# A nanobody against cystatin cpi-1, change by change

Let's begin with a tryptophan. It sat on a loop of our target, cystatin cpi-1 from Brugia malayi, with several side chains of a nanobody gathered around it.

Here is the target: REIRLSRATYNEDDEEIQEVAEKAMEQVNDQTRYRNLYKLVRVISAQTQVVAGIKYYLTILAAPTTCRKGAVGMNPMKCTIDSSKPTKQFKIEVWSAPWQNTFKVTLT

And the starting nanobody: EVQLVESGGGLVQPGRSLTLSCAASGFPFSKYAMGWYRQAPGKQRELVAAIQRDMPEYADSVKGRFTISRDNAKNSIYLQMNSLRPEDTALYYCAARNPVTLIGYWGQGTQVTVSS

Every structure and outcome here was predicted by computer, and none was measured. Numbering runs sequentially along each chain, without an antibody scheme.

That tryptophan, the target's Trp99, lay against the binder's Ala33, Leu47 and Ala50. The target also offered Ser96, Pro98 and Asn101 nearby, a hydrophobic patch at Val50 and Ile54, and an acidic stretch from Asp14 to Glu19. Each mutant was built on the best design so far, which I'll call the working design.

## Arg97Met

In CDR3, the binder's Arg97 rested on the target's Pro98 and hydrogen-bonded to Asn101. Modelled in complex with the target, the Arg97Met mutant was seemingly a weaker binder, so arginine stayed. The mutant could not be placed reliably, perhaps because methionine cannot donate that hydrogen bond.

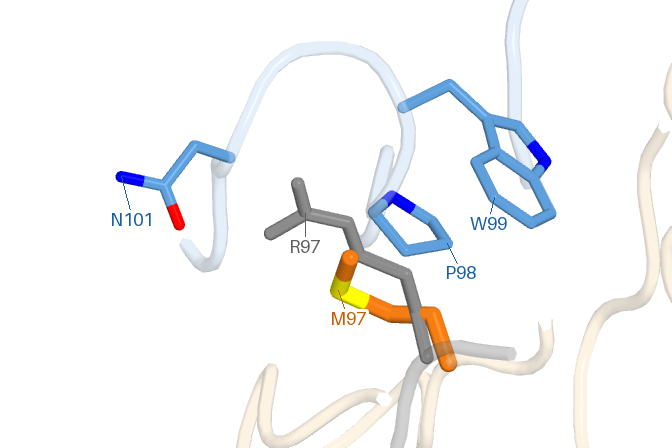
Arg97Met, with the old side chain gray, the new one orange, and target residues Pro98, Trp99 and Asn101 blue. These views use one predicted model apiece and draw its polar contacts as dashes; the text goes by what most predictions agree on, which may be fewer bonds.

## Arg53Tyr

Over in CDR2, Arg53 touched the target's Tyr10 and formed a salt bridge with Glu16. Modelling suggested that, upon Arg53Tyr, the binder gained affinity, and this became the working design. The tyrosine lay against Glu16, and the binder's Gln52 gained a hydrogen bond to the target's Ser96 backbone, which may have outweighed the lost salt bridge.

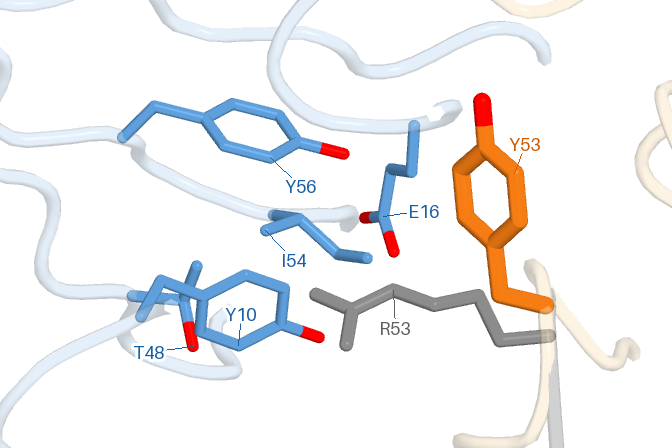
Arg53Tyr beside the target's Tyr10, Glu16 and Ile54.

## Val100Ile

Val100, in CDR3, nestled among the target's Val20, Lys23 and Phe103. Versus the working design, Val100Ile probably bound worse in the prediction, and was set aside. Isoleucine touched Glu19 and Lys23 but left Val20 and Phe103, as though the extra carbon fitted that hydrophobic spot poorly.

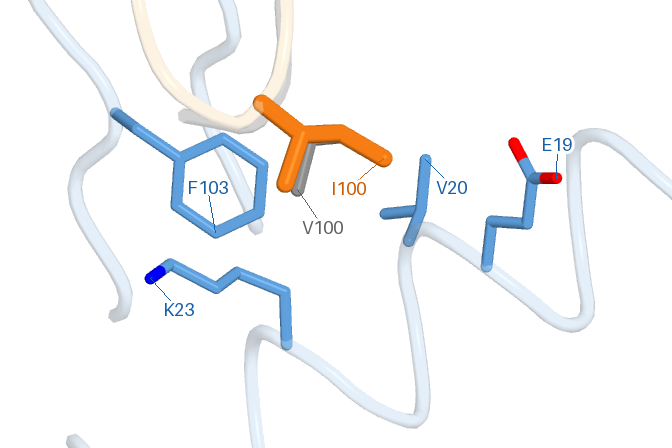
Val100Ile among the target's Glu19, Val20, Lys23 and Phe103.

## Glu57Gln

Glu57, in CDR2, made a salt bridge with the target's Arg1 and a hydrogen bond to the Gly53 backbone. The Glu57Gln mutant was a keeper, predicted to bind slightly better. Yet glutamine only grazed the target's Ala52, Gly53 and Trp99, so the contacts don't explain the gain.

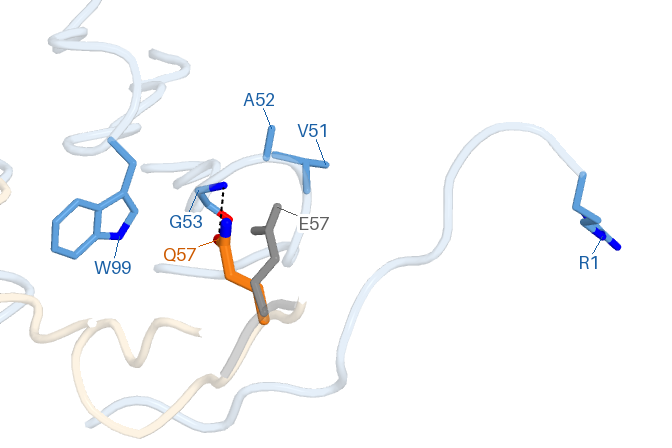
Glu57Gln near the target's Arg1, Ala52, Gly53 and Trp99.

## Gln52Trp, Asn98Trp and Leu102Asn

Now take three changes together. The binder's Gln52 touched the target's Ile54 and Pro98 and hydrogen-bonded to Ser96. In CDR3, Asn98 brushed Pro98, while Leu102 covered the target's Pro98, Asn101 and Thr102. As modelled, the mutant was seemingly a far weaker binder, and was discarded. No dependable complex emerged. Losing leucine's hydrophobic surface may have hurt, but we can't single out one change.

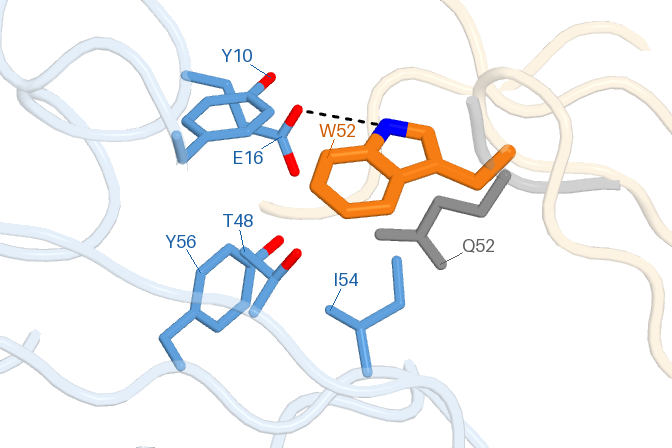
Gln52Trp near the target's Tyr10, Glu16 and Ile54, with the old binder laid onto the new pose.

## Gln57Met, Arg97Leu and Pro99His

The binder's Gln57 made only glancing contacts, but Arg97 lay against the target's Pro98 and Trp99, hydrogen-bonding to the Pro98 backbone and Asn101. The binder's Pro99 also touched Pro98, and its backbone bonded to Ser96. Modelling suggested that, with these changes, the binder lost much of its affinity, so none was kept. Its position was uncertain, and losing arginine's hydrogen bonds was only one possible cause.

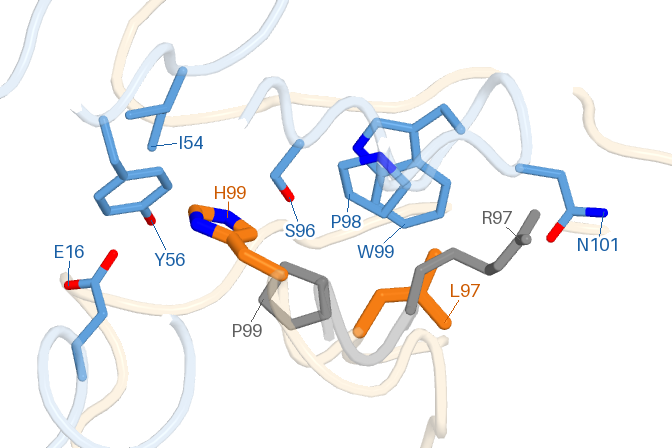
Pro99His and Arg97Leu with the target's Ser96, Pro98, Trp99 and Asn101.

## Tyr53Arg

The binder's Tyr53 now leaned on the target's Glu16 and Ile54. Versus the working design, Tyr53Arg was predicted to bind worse, and tyrosine stayed. Notice that arginine made salt bridges with the target's Asp14 and Glu16 and a hydrogen bond to Tyr10. But the binder's Gln52 lost its bond to the Ser96 backbone, suggesting again that position 53 acted partly through its neighbour.

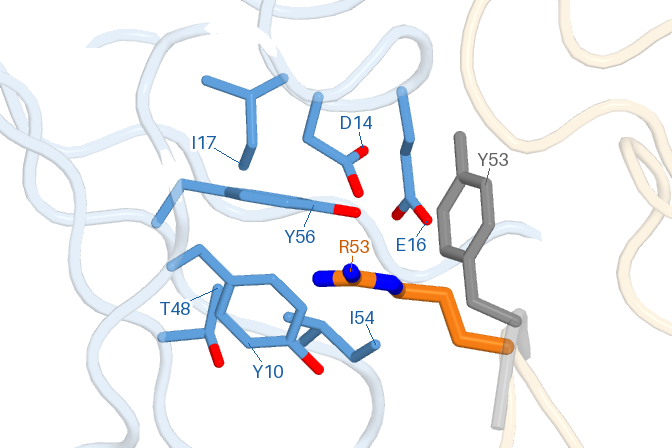
Tyr53Arg beside the target's Tyr10, Asp14, Glu16 and Ile54.

## Pro99Val

The binder's Pro99, remember, met the target's Ser96 and Pro98. The Pro99Val mutant brought no real gain or loss in predicted binding, and was not adopted. Valine preserved both the backbone hydrogen bond and the contact with Pro98, which likely made it a fair substitute.

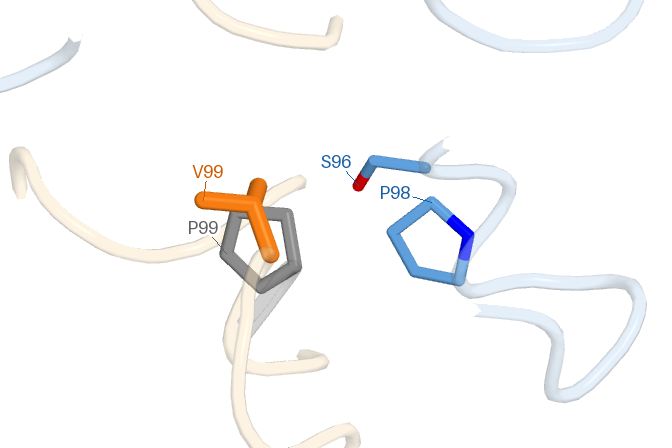
Pro99Val with the target's Ser96 and Pro98.

## Gln52Val, Pro99Val and Val100Gln

The binder's Gln52 and Pro99 both bonded to the target's Ser96, while Val100 sat against Val20, Lys23 and Phe103. In the model, this mutant appeared a far weaker binder, and the working design stood. It found no convincing placement. Since Pro99Val alone had been tolerated, we might suspect the loss of glutamine's hydrogen bonds, or a polar side chain in a hydrophobic spot.

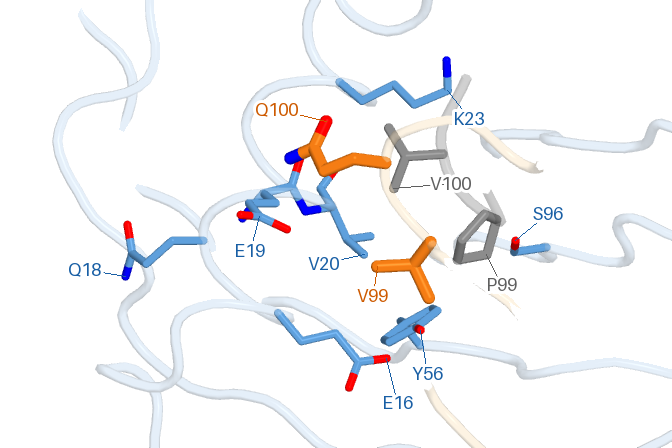
Val100Gln and Pro99Val near the target's Val20, Lys23 and Ser96.

## Gln52Trp

Here Gln52Trp came alone, replacing the side chain that reached the target's Ile54, Ser96 and Pro98. Modelling suggested that the binder roughly retained its affinity, and glutamine stayed. The indole spread across those residues plus Gly53 and Trp99, perhaps making up in packing what it lost in hydrogen bonds. So this change alone did not account for the earlier result with Asn98Trp and Leu102Asn.

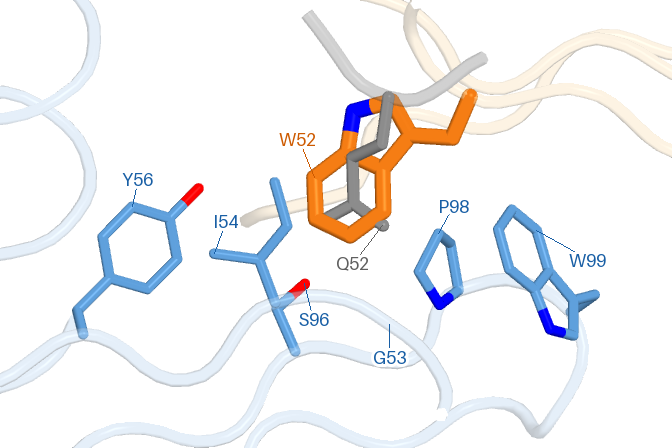
Gln52Trp among the target's Gly53, Ile54, Ser96, Pro98 and Trp99.

## Gln52His, Tyr53Arg and Arg97Lys

Before these changes, the binder's Gln52 bonded to Ser96, Tyr53 touched Glu16 and Ile54, and Arg97 held the target's tryptophan loop. Versus the working design, the mutant was expected to bind about equally well, and was not carried forward. Histidine hydrogen-bonded to Glu16, and the new arginine paired with Asp14 and Glu16. Lysine reproduced Arg97's contacts, plausibly because it too is a long, positive hydrogen-bond donor.

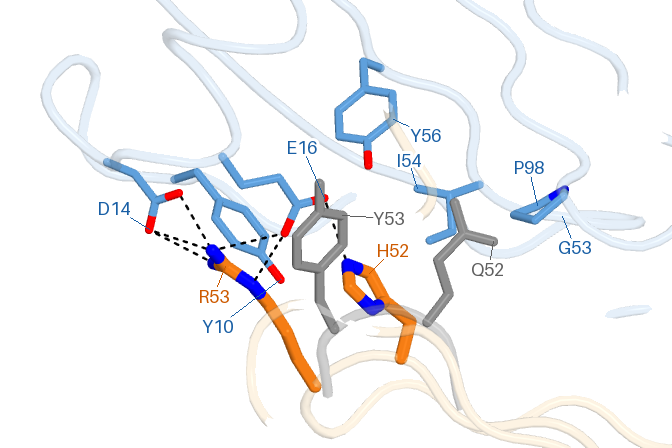
Gln52His and Tyr53Arg near the target's Tyr10, Asp14, Glu16 and Ile54.

## Arg97Trp

The binder's Arg97 still engaged the target's Pro98, Trp99 and Asn101. The Arg97Trp mutant was one to drop, predicted to bind far worse. It gave no trustworthy arrangement to inspect, but a bulky, rigid ring presumably could not reach arginine's hydrogen-bond partners.

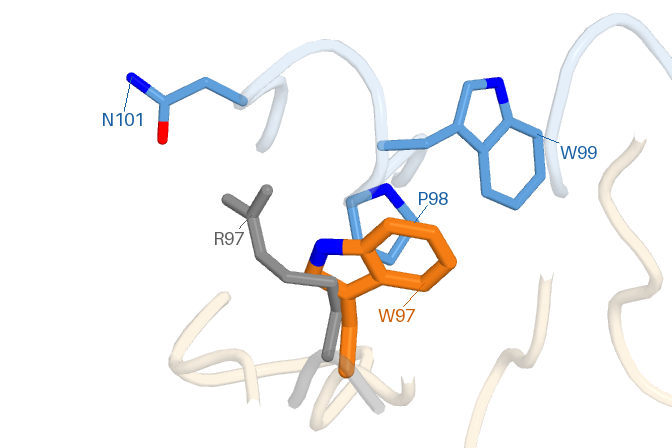
Arg97Trp beside the target's Pro98, Trp99 and Asn101.

## Pro99Ile

Back to the binder's Pro99, next to the target's Ser96 and Pro98. Modelled in the complex, the Pro99Ile mutant seemed a weaker binder, and was left behind. Its backbone still bonded to Ser96, but it lost contact with Pro98, and the binder's Gln52 lost its bond to the Ser96 backbone. Isoleucine may have been a little too large where valine had fitted.

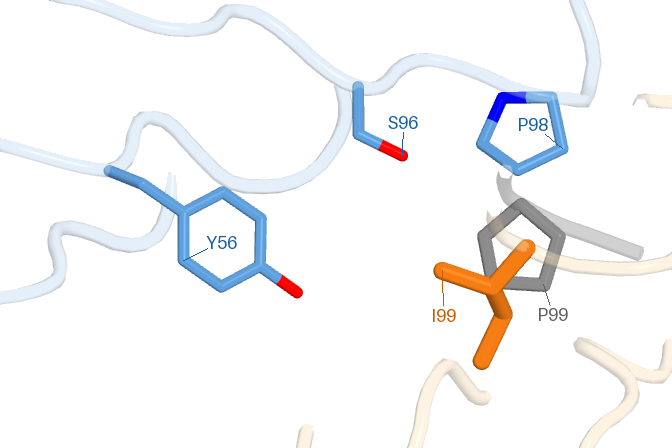
Pro99Ile with the target's Tyr56, Ser96 and Pro98.

## Ala33Ser, Gln52His and Pro99Ile

Ala33, in CDR1, touched the target's Trp99, while the binder's Gln52 and Pro99 met Ser96 and Pro98. Modelling suggested that the three changes cost affinity, so the working design stood. Serine still touched Trp99, histidine lay against Gly53 and Trp99, and isoleucine reached Ile54, Tyr56 and Pro98. Histidine made no hydrogen bond to the target here, which may have contributed alongside isoleucine's bulk.

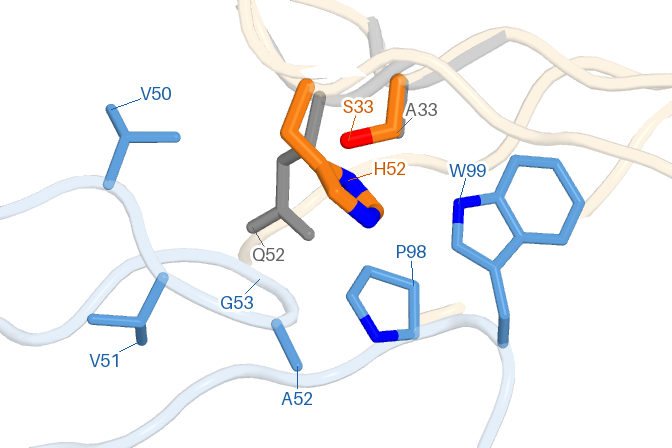
Gln52His and Ala33Ser near the target's Gly53, Pro98 and Trp99, with the old binder laid onto the new pose.

## Met55Phe

Met55, in CDR2, covered the target's Val50 and Ile54. Versus the working design, Met55Phe was computed to bind about as well, and methionine stayed. Phenylalanine covered the same pair, suggesting that either hydrophobic side chain could serve.

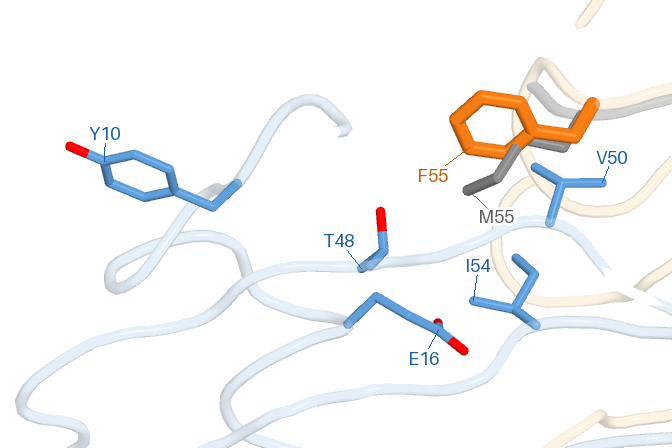
Met55Phe beside the target's Val50 and Ile54.

## Gln52His, Tyr53Arg and Pro99Val

Once again, the binder's Gln52 and Pro99 met the target's Ser96 and Pro98, and Tyr53 rested on Glu16 and Ile54. This mutant was a keeper, predicted to bind better. All three new residues converged on Glu16: histidine hydrogen-bonded to it, arginine formed a salt bridge, and valine pressed against it. Arginine also engaged Tyr10 and Asp14, and valine kept the backbone bond to Ser96. Since neither Tyr53Arg nor Pro99Val had helped alone, the gain may have been cooperative, although Gln52His was never tried by itself.

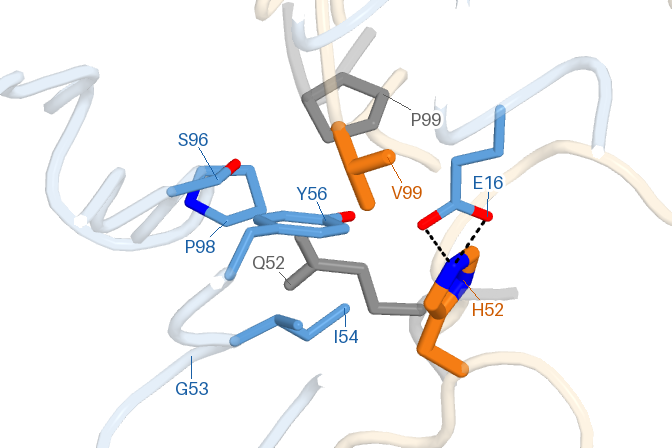
Gln52His and Pro99Val with the target's Glu16, Ile54, Ser96 and Pro98.

## What this target wants from a binder

That mutant was the best design overall: EVQLVESGGGLVQPGRSLTLSCAASGFPFSKYAMGWYRQAPGKQRELVAAIHRDMPQYADSVKGRFTISRDNAKNSIYLQMNSLRPEDTALYYCAARNVVTLIGYWGQGTQVTVSS

It carried Gln52His, Glu57Gln and Pro99Val, with position 53 back at arginine. It was predicted to bind far better than the start, with moderate confidence in the modelled interface.

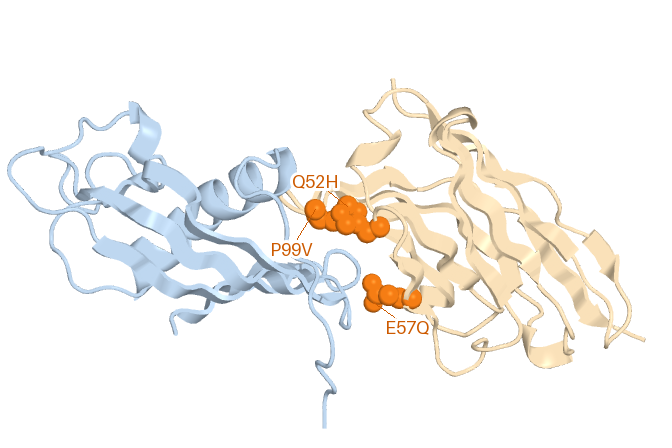
The final complex, with the target pale blue, the binder pale orange, and side chains that differ from the start as orange spheres.

So what should you take away? The predictions favored a binder that cradled the target's Trp99, here with Ala33, Tyr37, Leu47, Ala50 and Ala95, though that cradle was scarcely varied. Beside it, they favored a long, positive hydrogen-bond donor at binder position 97, with Leu102 lying along the same loop.

Toward the acidic stretch, they favored the binder's His52, Arg53 and Val99 as a set, while Lys31 paired with the target's Glu15. With glutamine at 52, tyrosine was preferred at 53, so judge those neighbours together. Position 55 accepted methionine or phenylalanine, glutamine had a slight edge over glutamate at 57, and compact valine probably suited 100 best.

They disfavored methionine or tryptophan at 97 and isoleucine at 99. Combinations that put a polar side chain at 100 or 102 also fared badly, though those changes were never isolated. And don't count on salt bridges alone: at position 53, their predicted value seemed to depend on the residues around them.